# Minibinder design against the transcriptional repressor TraM

The target is the transcriptional repressor TraM from Agrobacterium fabrum.

Target sequence: MESEDATLTKKVELRPLVGLTRGLHPADLEKLTIDAIRAHRRLVEKADELFQALPESYKSGKEVGGPQHLCYIEASIEMHAQMSAVSTLISILGYIPNATVN

Starting binder sequence: SAEDIKKKIIGLIELFAKIVGIKESSIDVKPDELKIRVKNVSAFQLNSLFFFAEGLIAPHFELYLEALGYPGVKAETNVYKDGDEYVVKVEPKQ

The predicted pose of the binder on its target:
Amino acid sequence: MESEDATLTKKVELRPLVGLTRGLHPADLEKLTIDAIRAHRRLVEKADELFQALPESYKSGKEVGGPQHLCYIEASIEMHAQMSAVSTLISILGYIPNATVN
Amino acid sequence: SAEDIKKKIIGLIELFAKIVGIKESSIDVKPDELKIRVKNVSAFQLNSLFFFAEGLIAPHFELYLEALGYPGVKAETNVYKDGDEYVVKVEPKQ
Repeated sequence: MESEDATLTKKVELRPLVGLTRGLHPADLEKLTIDAIRAHRRLVEKADELFQALPESYKSGKEVGGPQHLCYIEASIEMHAQMSAVSTLISILGYIPNATVN
Repeated sequence: SAEDIKKKIIGLIELFAKIVGIKESSIDVKPDELKIRVKNVSAFQLNSLFFFAEGLIAPHFELYLEALGYPGVKAETNVYKDGDEYVVKVEPKQ
């Protein structure tokens, strides 16, 4: 059985990523994490663009639904899911790498 | 440890703010509340920050409280305006 710290970590982590990264050299794990951060940035840009294209009634929450709104929601789901993956990779790596330096 | 979880919370918020383009923010993490103060933010940035806090930061805050000896606490996330700032606050329900 794992320690209590390991159990607490399991509550917020995407556990398949722990298995997928097991045994990776630290340099490879850092590269993977930096790439995940960069992917998150691209998903943010996509979600922002789709949000800005929404009519004001949708931006304010007065109206919901329909194809355009679902397109934004889908992009937002991808963005937030990617941030959860980034959070897990940072836990595995043990620090937040500098994504501006390759 | 509680200190390690707190450091992760601060780091995640700083990373998220940087990526979504929030230039003016401050973070305060206490056992009774966590506050993210921002200003000069777009509606997209504020909405995204709120959902990030509710979906990812609040569960980490609950882990922080467990590490401090307060298991089973459920957190809630709210947003309010304070002068020219918006405050996203995570705090225990009760």

All structures and effects on binding described here are computed predictions rather than measurements.

## Contacts along the binder's two interface helices

The first design combines K8L and I19T in binder helix 1 with A43I and F44I in helix 2. The predicted effect on binding, judged against the starting design, is a large reduction. In the starting complex, binder K8 forms a salt bridge with target E13 and hydrogen bonds to S87 and S91, while binder I19 lies against target H40, R41 and V44. Binder A43 touches target F51, and binder F44 sits among target V44, A47, D48, F51, Y72 and M79. The mutant cannot be placed reliably on the target. Isoleucine may fill the site of binder F44 poorly, but the four mutations cannot be separated.

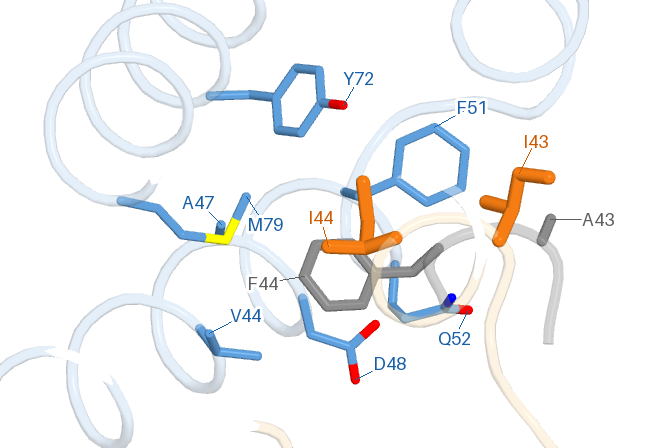
Binder mutations F44I and A43I near target V44, A47, F51, Y72 and M79, with old side chains in gray, new ones in orange and target residues in blue. Each close-up shows one of several predicted models, with close polar atoms joined by dashes; a bond that most other predictions lack is treated as absent in the text.

The next design makes L12G in helix 1 and F44W, N47Y and P59S in helix 2. Following these mutations, the complex shows greatly impaired predicted binding. Binder L12 originally rests on target S87, whereas binder N47 and P59 only graze the target. Again, no dependable binding arrangement emerges. Glycine removes a side chain and tends to destabilize helices, and tryptophan may be too large for the site of binder F44, so either could contribute.

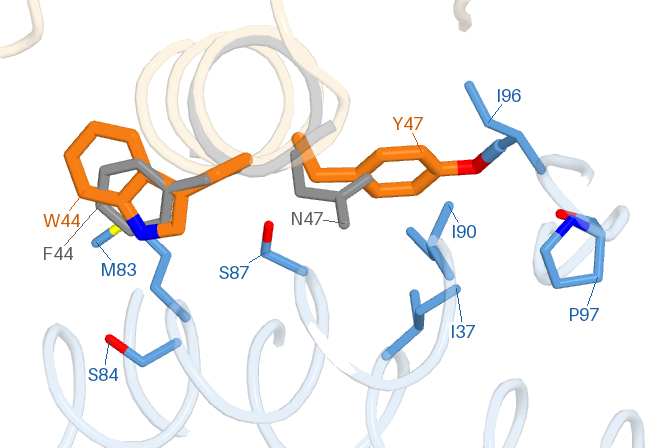
Binder mutations F44W and N47Y, with the old binder superimposed on the new pose, and target I37, M83, S87, I90 and I96 drawn.

L63E, made alone in helix 2, is predicted to be strongly detrimental to binding relative to the running best, still the starting design. The leucine covers target loop residues L8 and V12, whereas the glutamate lies against target K11. Elsewhere, binder K8 loses its bonds to target E13 and S87, binder H60 leaves target V12, and binder L15 and K18 pick up target T100. Putting a charge in this hydrophobic contact seems, in this sequence, to disturb the interface well beyond the mutation.

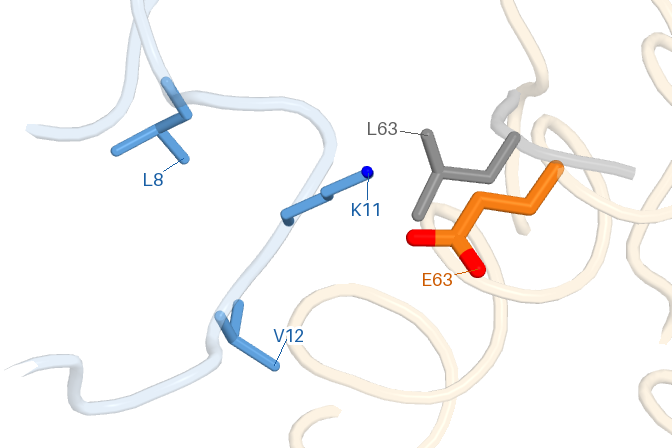
Binder mutation L63E beside target L8, K11 and V12.

The computed effect of F16Y in helix 1, judged against the running best, is a reduction in binding. Both rings contact target H40 and M83, so the local contacts do not explain the result. The binder gains contacts with target E4 and I37, but its K8, L56 and H60 lose theirs with target E13, M83 and V12, respectively. Accommodating the extra hydroxyl may shift how the binder sits.

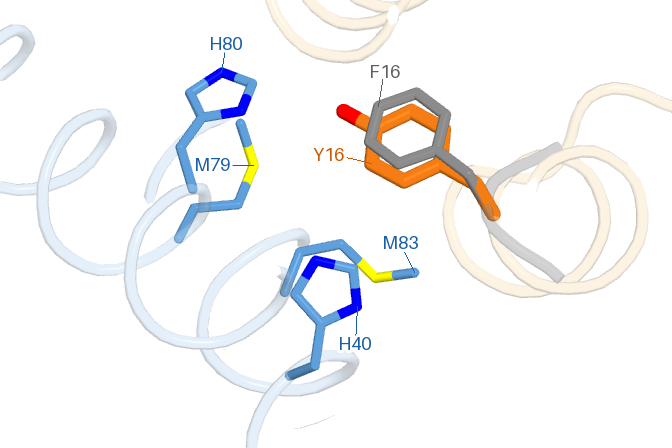
Binder mutation F16Y among target H40, M79, H80 and M83.

## The target's N-terminal loop and the helix from H80 to S91

Another design combines F51E, L56M and L63E, all in binder helix 2. Following these mutations, the complex shows essentially unchanged predicted binding, and the starting design stays. Binder E51 hydrogen bonds to target H80, which the phenylalanine only brushed. Binder residue 56 moves from target M83 to S84 and S87. Binder E63 gives up target L8 and V12 for a salt bridge and a backbone hydrogen bond with target K11. Meanwhile, binder F44 loses target V44 and M79. Since L63E alone is so costly, one or both of its companions apparently compensate.

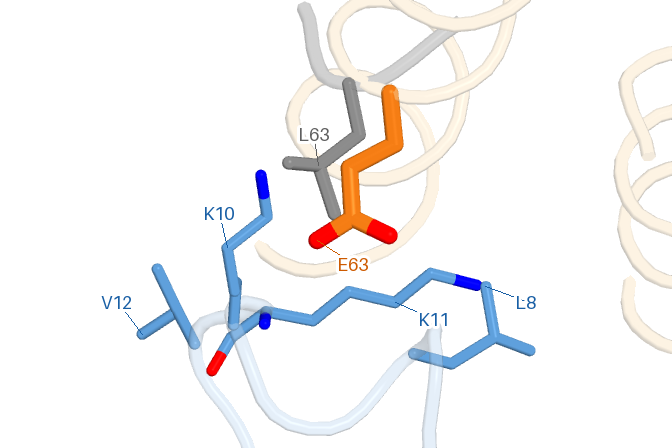
Binder mutation L63E with target L8, K10, K11 and V12.

K8F and K18E in helix 1, together with F51E in helix 2, are predicted to be slightly beneficial for binding, and this design becomes the running best. Binder F8 trades the lysine's polar bonds for packing against target I90 and S91, where the isoleucine offers a good partner for a nonpolar ring. Binder E18 comes just within reach of target R41 and T100, where the lysine had no lasting contact. Binder E51 rests against target H80 and hydrogen bonds to it. The small gain belongs to the set, and all three mutations carry forward.

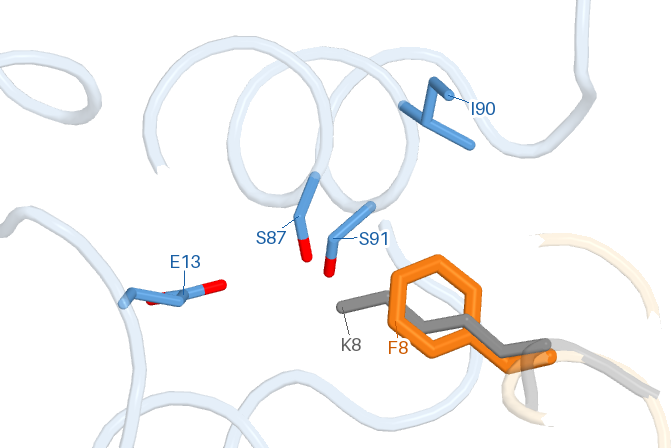
Binder mutation K8F near target E13, S87, I90 and S91.

The modelled effect of H60V in helix 2, judged against this new running best, is a reduction in binding. The histidine touches target V12, but valine makes no persistent contact. Binder L63 also loses target L8, although binder L56 gains target S84. The shorter, branched side chain probably cannot span the distance to the target loop.

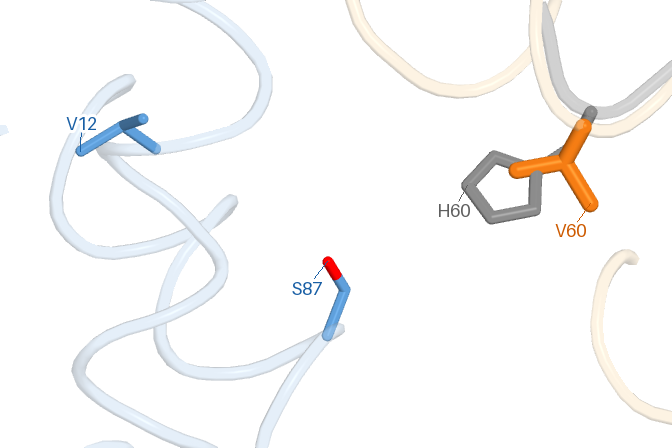
Binder mutation H60V with target V12 and S87.

The next design makes D4H, F8R and L12Y in helix 1 and H60Q in helix 2. Following these mutations, the complex shows impaired predicted binding. Binder R8 loses the ring's packing against target I90 and S91, while binder Y12 reaches target I90 and adds a hydrogen bond to the backbone of target S87. Binder Q60 keeps target V12, and binder residue 4 has no stable contact in either form. Losing the F8 ring is a plausible cause, though it is not isolated here.

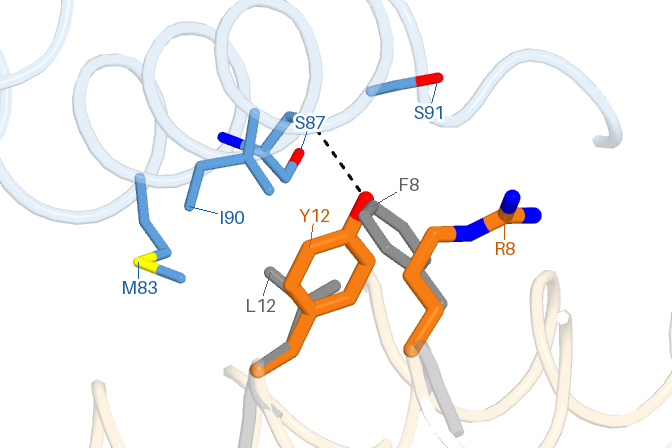
Binder mutations L12Y and F8R beside target M83, S87, I90 and S91.

## The target helix around H40 and V44, and the start of binder helix 1

I5K and I19V in helix 1, combined with F44M in helix 2, are expected to be strongly detrimental to binding relative to the running best. Beforehand, binder I5 touches target L8, binder I19 touches target H40, R41 and V44, and binder F44 occupies its largely hydrophobic site. The mutant's position is too uncertain for new contacts to be read. Flexible methionine may be a poor substitute for a flat ring, but the other mutations could share the blame.

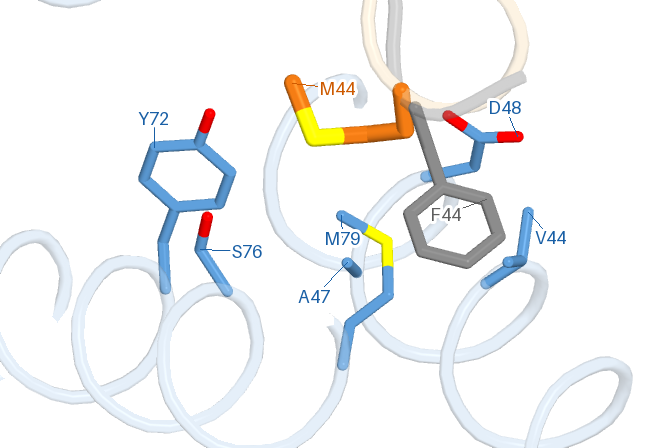
Binder mutation F44M, with the old binder superimposed on the new pose, near target V44, A47, D48, Y72 and M79.

Another design places S1D at the binder's N terminus and I5R and G11K in helix 1. The predicted effect on binding, judged against the running best, is a slight reduction. Binder residue 1 loses its backbone hydrogen bond to target D5. Binder R5 only skims target D5 and T9, where isoleucine packed against target L8. Binder K11 settles against target I96 and binder E62 gains a salt bridge to target K11, but binder L15, F16 and L56 each lose some packing. The new contacts seem not quite to repay these losses.

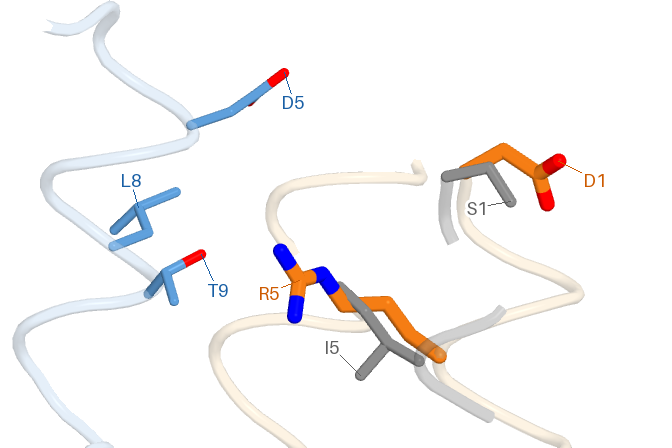
Binder mutations I5R and S1D near target D5, L8 and T9.

Following I19D alone in helix 1, the complex shows improved predicted binding, and the mutation joins the running best. The isoleucine lay against target H40, R41 and V44, but its side chain could make no polar bonds. Aspartate gives up target V44, stays against the other two, and adds a hydrogen bond to H40 and a salt bridge with R41. A short acidic side chain appears to complement this basic patch better than a hydrocarbon does.

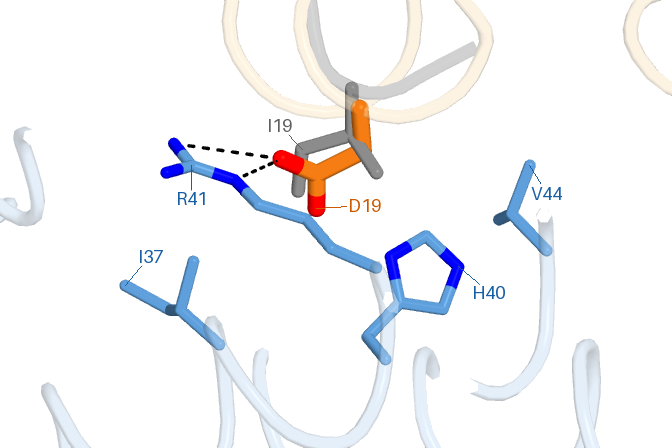
Binder mutation I19D beside target I37, H40, R41 and V44.

## Binder position 60 and the wider interface

H60K in helix 2 is predicted to be neutral for binding relative to the running best, and it is not kept. Lysine exchanges the histidine's contact with target V12 for a salt bridge to target E13 and a hydrogen bond to target S87. However, binder F8 loses target S91, and binder E18 swaps a salt bridge with target R41 for a backbone hydrogen bond. The gains and losses appear to cancel.

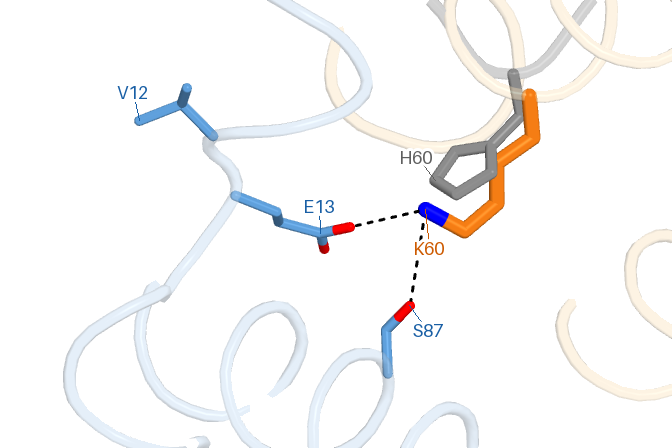
Binder mutation H60K with target V12, E13 and S87.

The next design combines V20L in helix 1 with L56M, H60K and L63E in helix 2. The computed effect on binding is a slight improvement, and all four mutations enter the running best. Binder M56 keeps target M83 and extends to E13, S84 and S87, while binder K60 pairs with target E13. Binder E63 leaves target V12 for T9 and K10, hydrogen bonding to the latter's backbone. Binder I5 and F8 also gain contacts on this loop, though binder L20 meets target V44 less closely than valine did. As before, E63 is tolerated alongside binder E51 and M56, which suggests that its value depends on its surroundings.

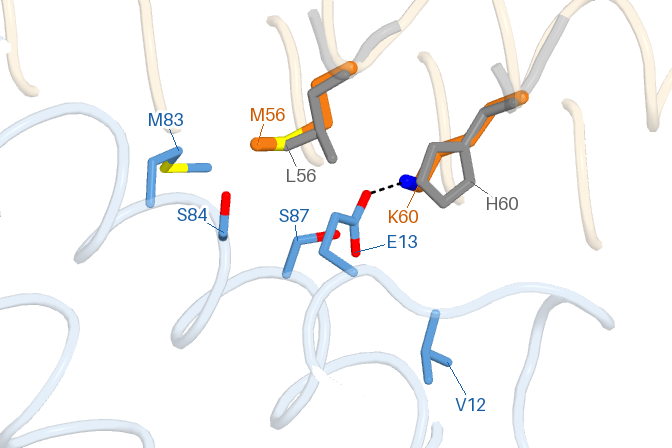
Binder mutations L56M and H60K among target V12, E13, M83, S84 and S87.

Following F44Y, S48Y, M56L and K60N, all in helix 2, the complex shows greatly impaired predicted binding compared with the running best. Binder Y44 hydrogen bonds to the backbone of target V44 but loses target Y72 and M79. Binder Y48 reaches target H40, V44, M79 and M83, where serine made little contact. Binder L56 and N60 both lose target E13, and binder I5 and F8 lose their loop contacts. The two tyrosines may crowd each other while the shorter side chains release the loop, but neither effect is tested alone.

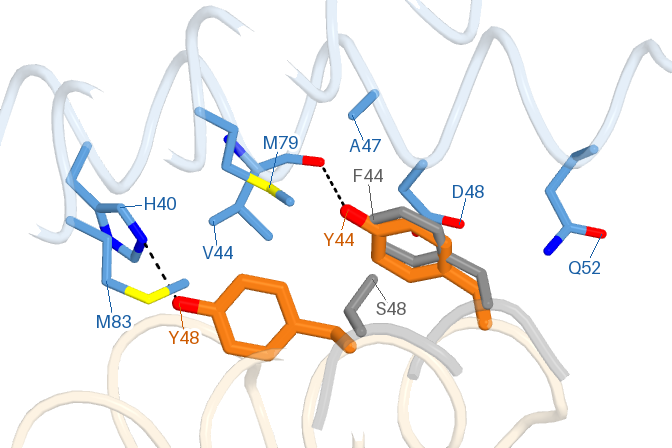
Binder mutations F44Y and S48Y near target H40, V44, A47, D48, M79 and M83.

D19N in helix 1, with the reversions K60H and E63L in helix 2, is predicted to be detrimental to binding relative to the running best. Binder N19 keeps the hydrogen bond to target H40 and adds one to the backbone of target I37, but the neutral amide cannot form the salt bridge with target R41. Binder H60 trades target E13 for V12, and binder L63 keeps target T9 but loses K10. The loss of charge pairing is a reasonable explanation, although no single mutation can be blamed.

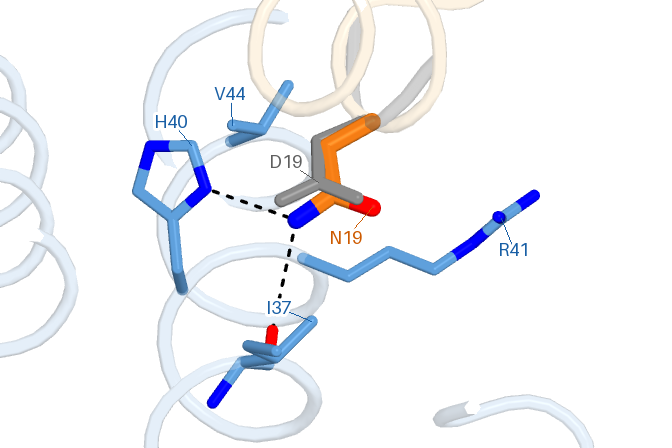
Binder mutation D19N beside target I37, H40, R41 and V44.

The predicted effect of K60Y in helix 2 on binding is neutral, and the running best keeps its lysine. Tyrosine gives up the salt bridge with target E13 and lies against target T9 and K11, while binder P59 also gains target K11. Packing along the loop apparently substitutes for the charge pair.

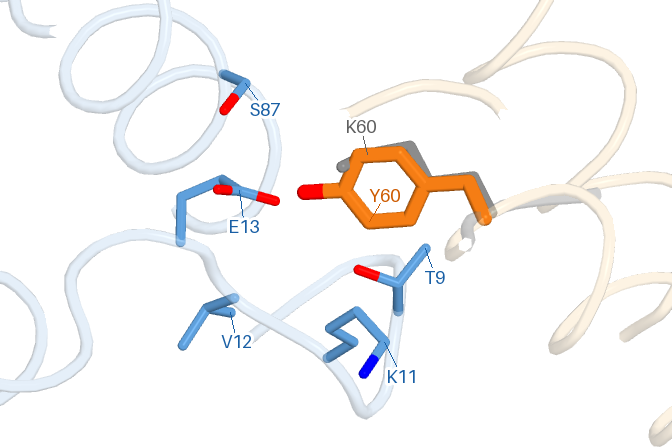
Binder mutation K60Y with target T9, K11, V12 and E13.

## The whole interface

The best design overall carries K8F, K18E, I19D, V20L, F51E, L56M, H60K and L63E. Its predicted binding is far better than that of the starting design, and its interface is modelled with confidence.

Best binder sequence: SAEDIKKFIIGLIELFAEDLGIKESSIDVKPDELKIRVKNVSAFQLNSLFEFAEGMIAPKFEEYLEALGYPGVKAETNVYKDGDEYVVKVEPKQ

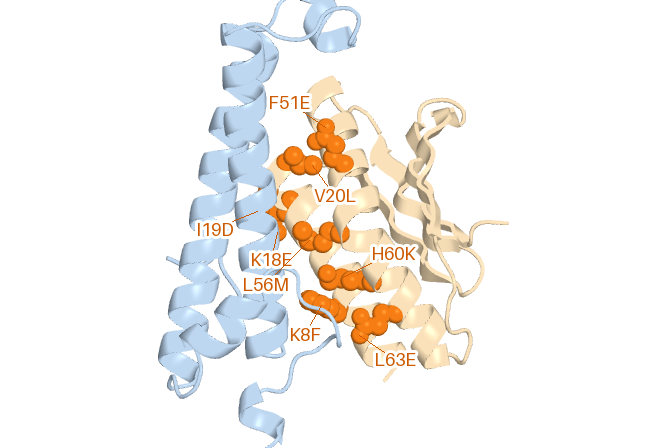
The whole final complex, with the target in pale blue, the binder in pale orange and the side chains that differ from the start as orange spheres.

The predictions favor a hydrophobic core bordered by matched polar groups. Binder F44 fills the site formed by target V44, A47, D48, F51, Y72 and M79, and binder F16, F52 and M56 gather around target M83. A ring at binder position 8 reaches both target I90 and the N-terminal loop. The clearest single gain is aspartate at binder position 19, facing target H40 and R41. Glutamates at binder positions 18 and 51 meet target R41 and H80, although these, like binder F8 and M56, are favored only as parts of combinations. At binder position 60, reaching the target loop seems to matter more than chemistry, since histidine, lysine and tyrosine all serve.

The predictions argue against valine at binder position 60, tyrosine at position 16, and glutamate at position 63 without supporting changes such as E51 and M56. They also favor leaving binder F44 in place: every design that replaces it fares far worse, though each carries other mutations too.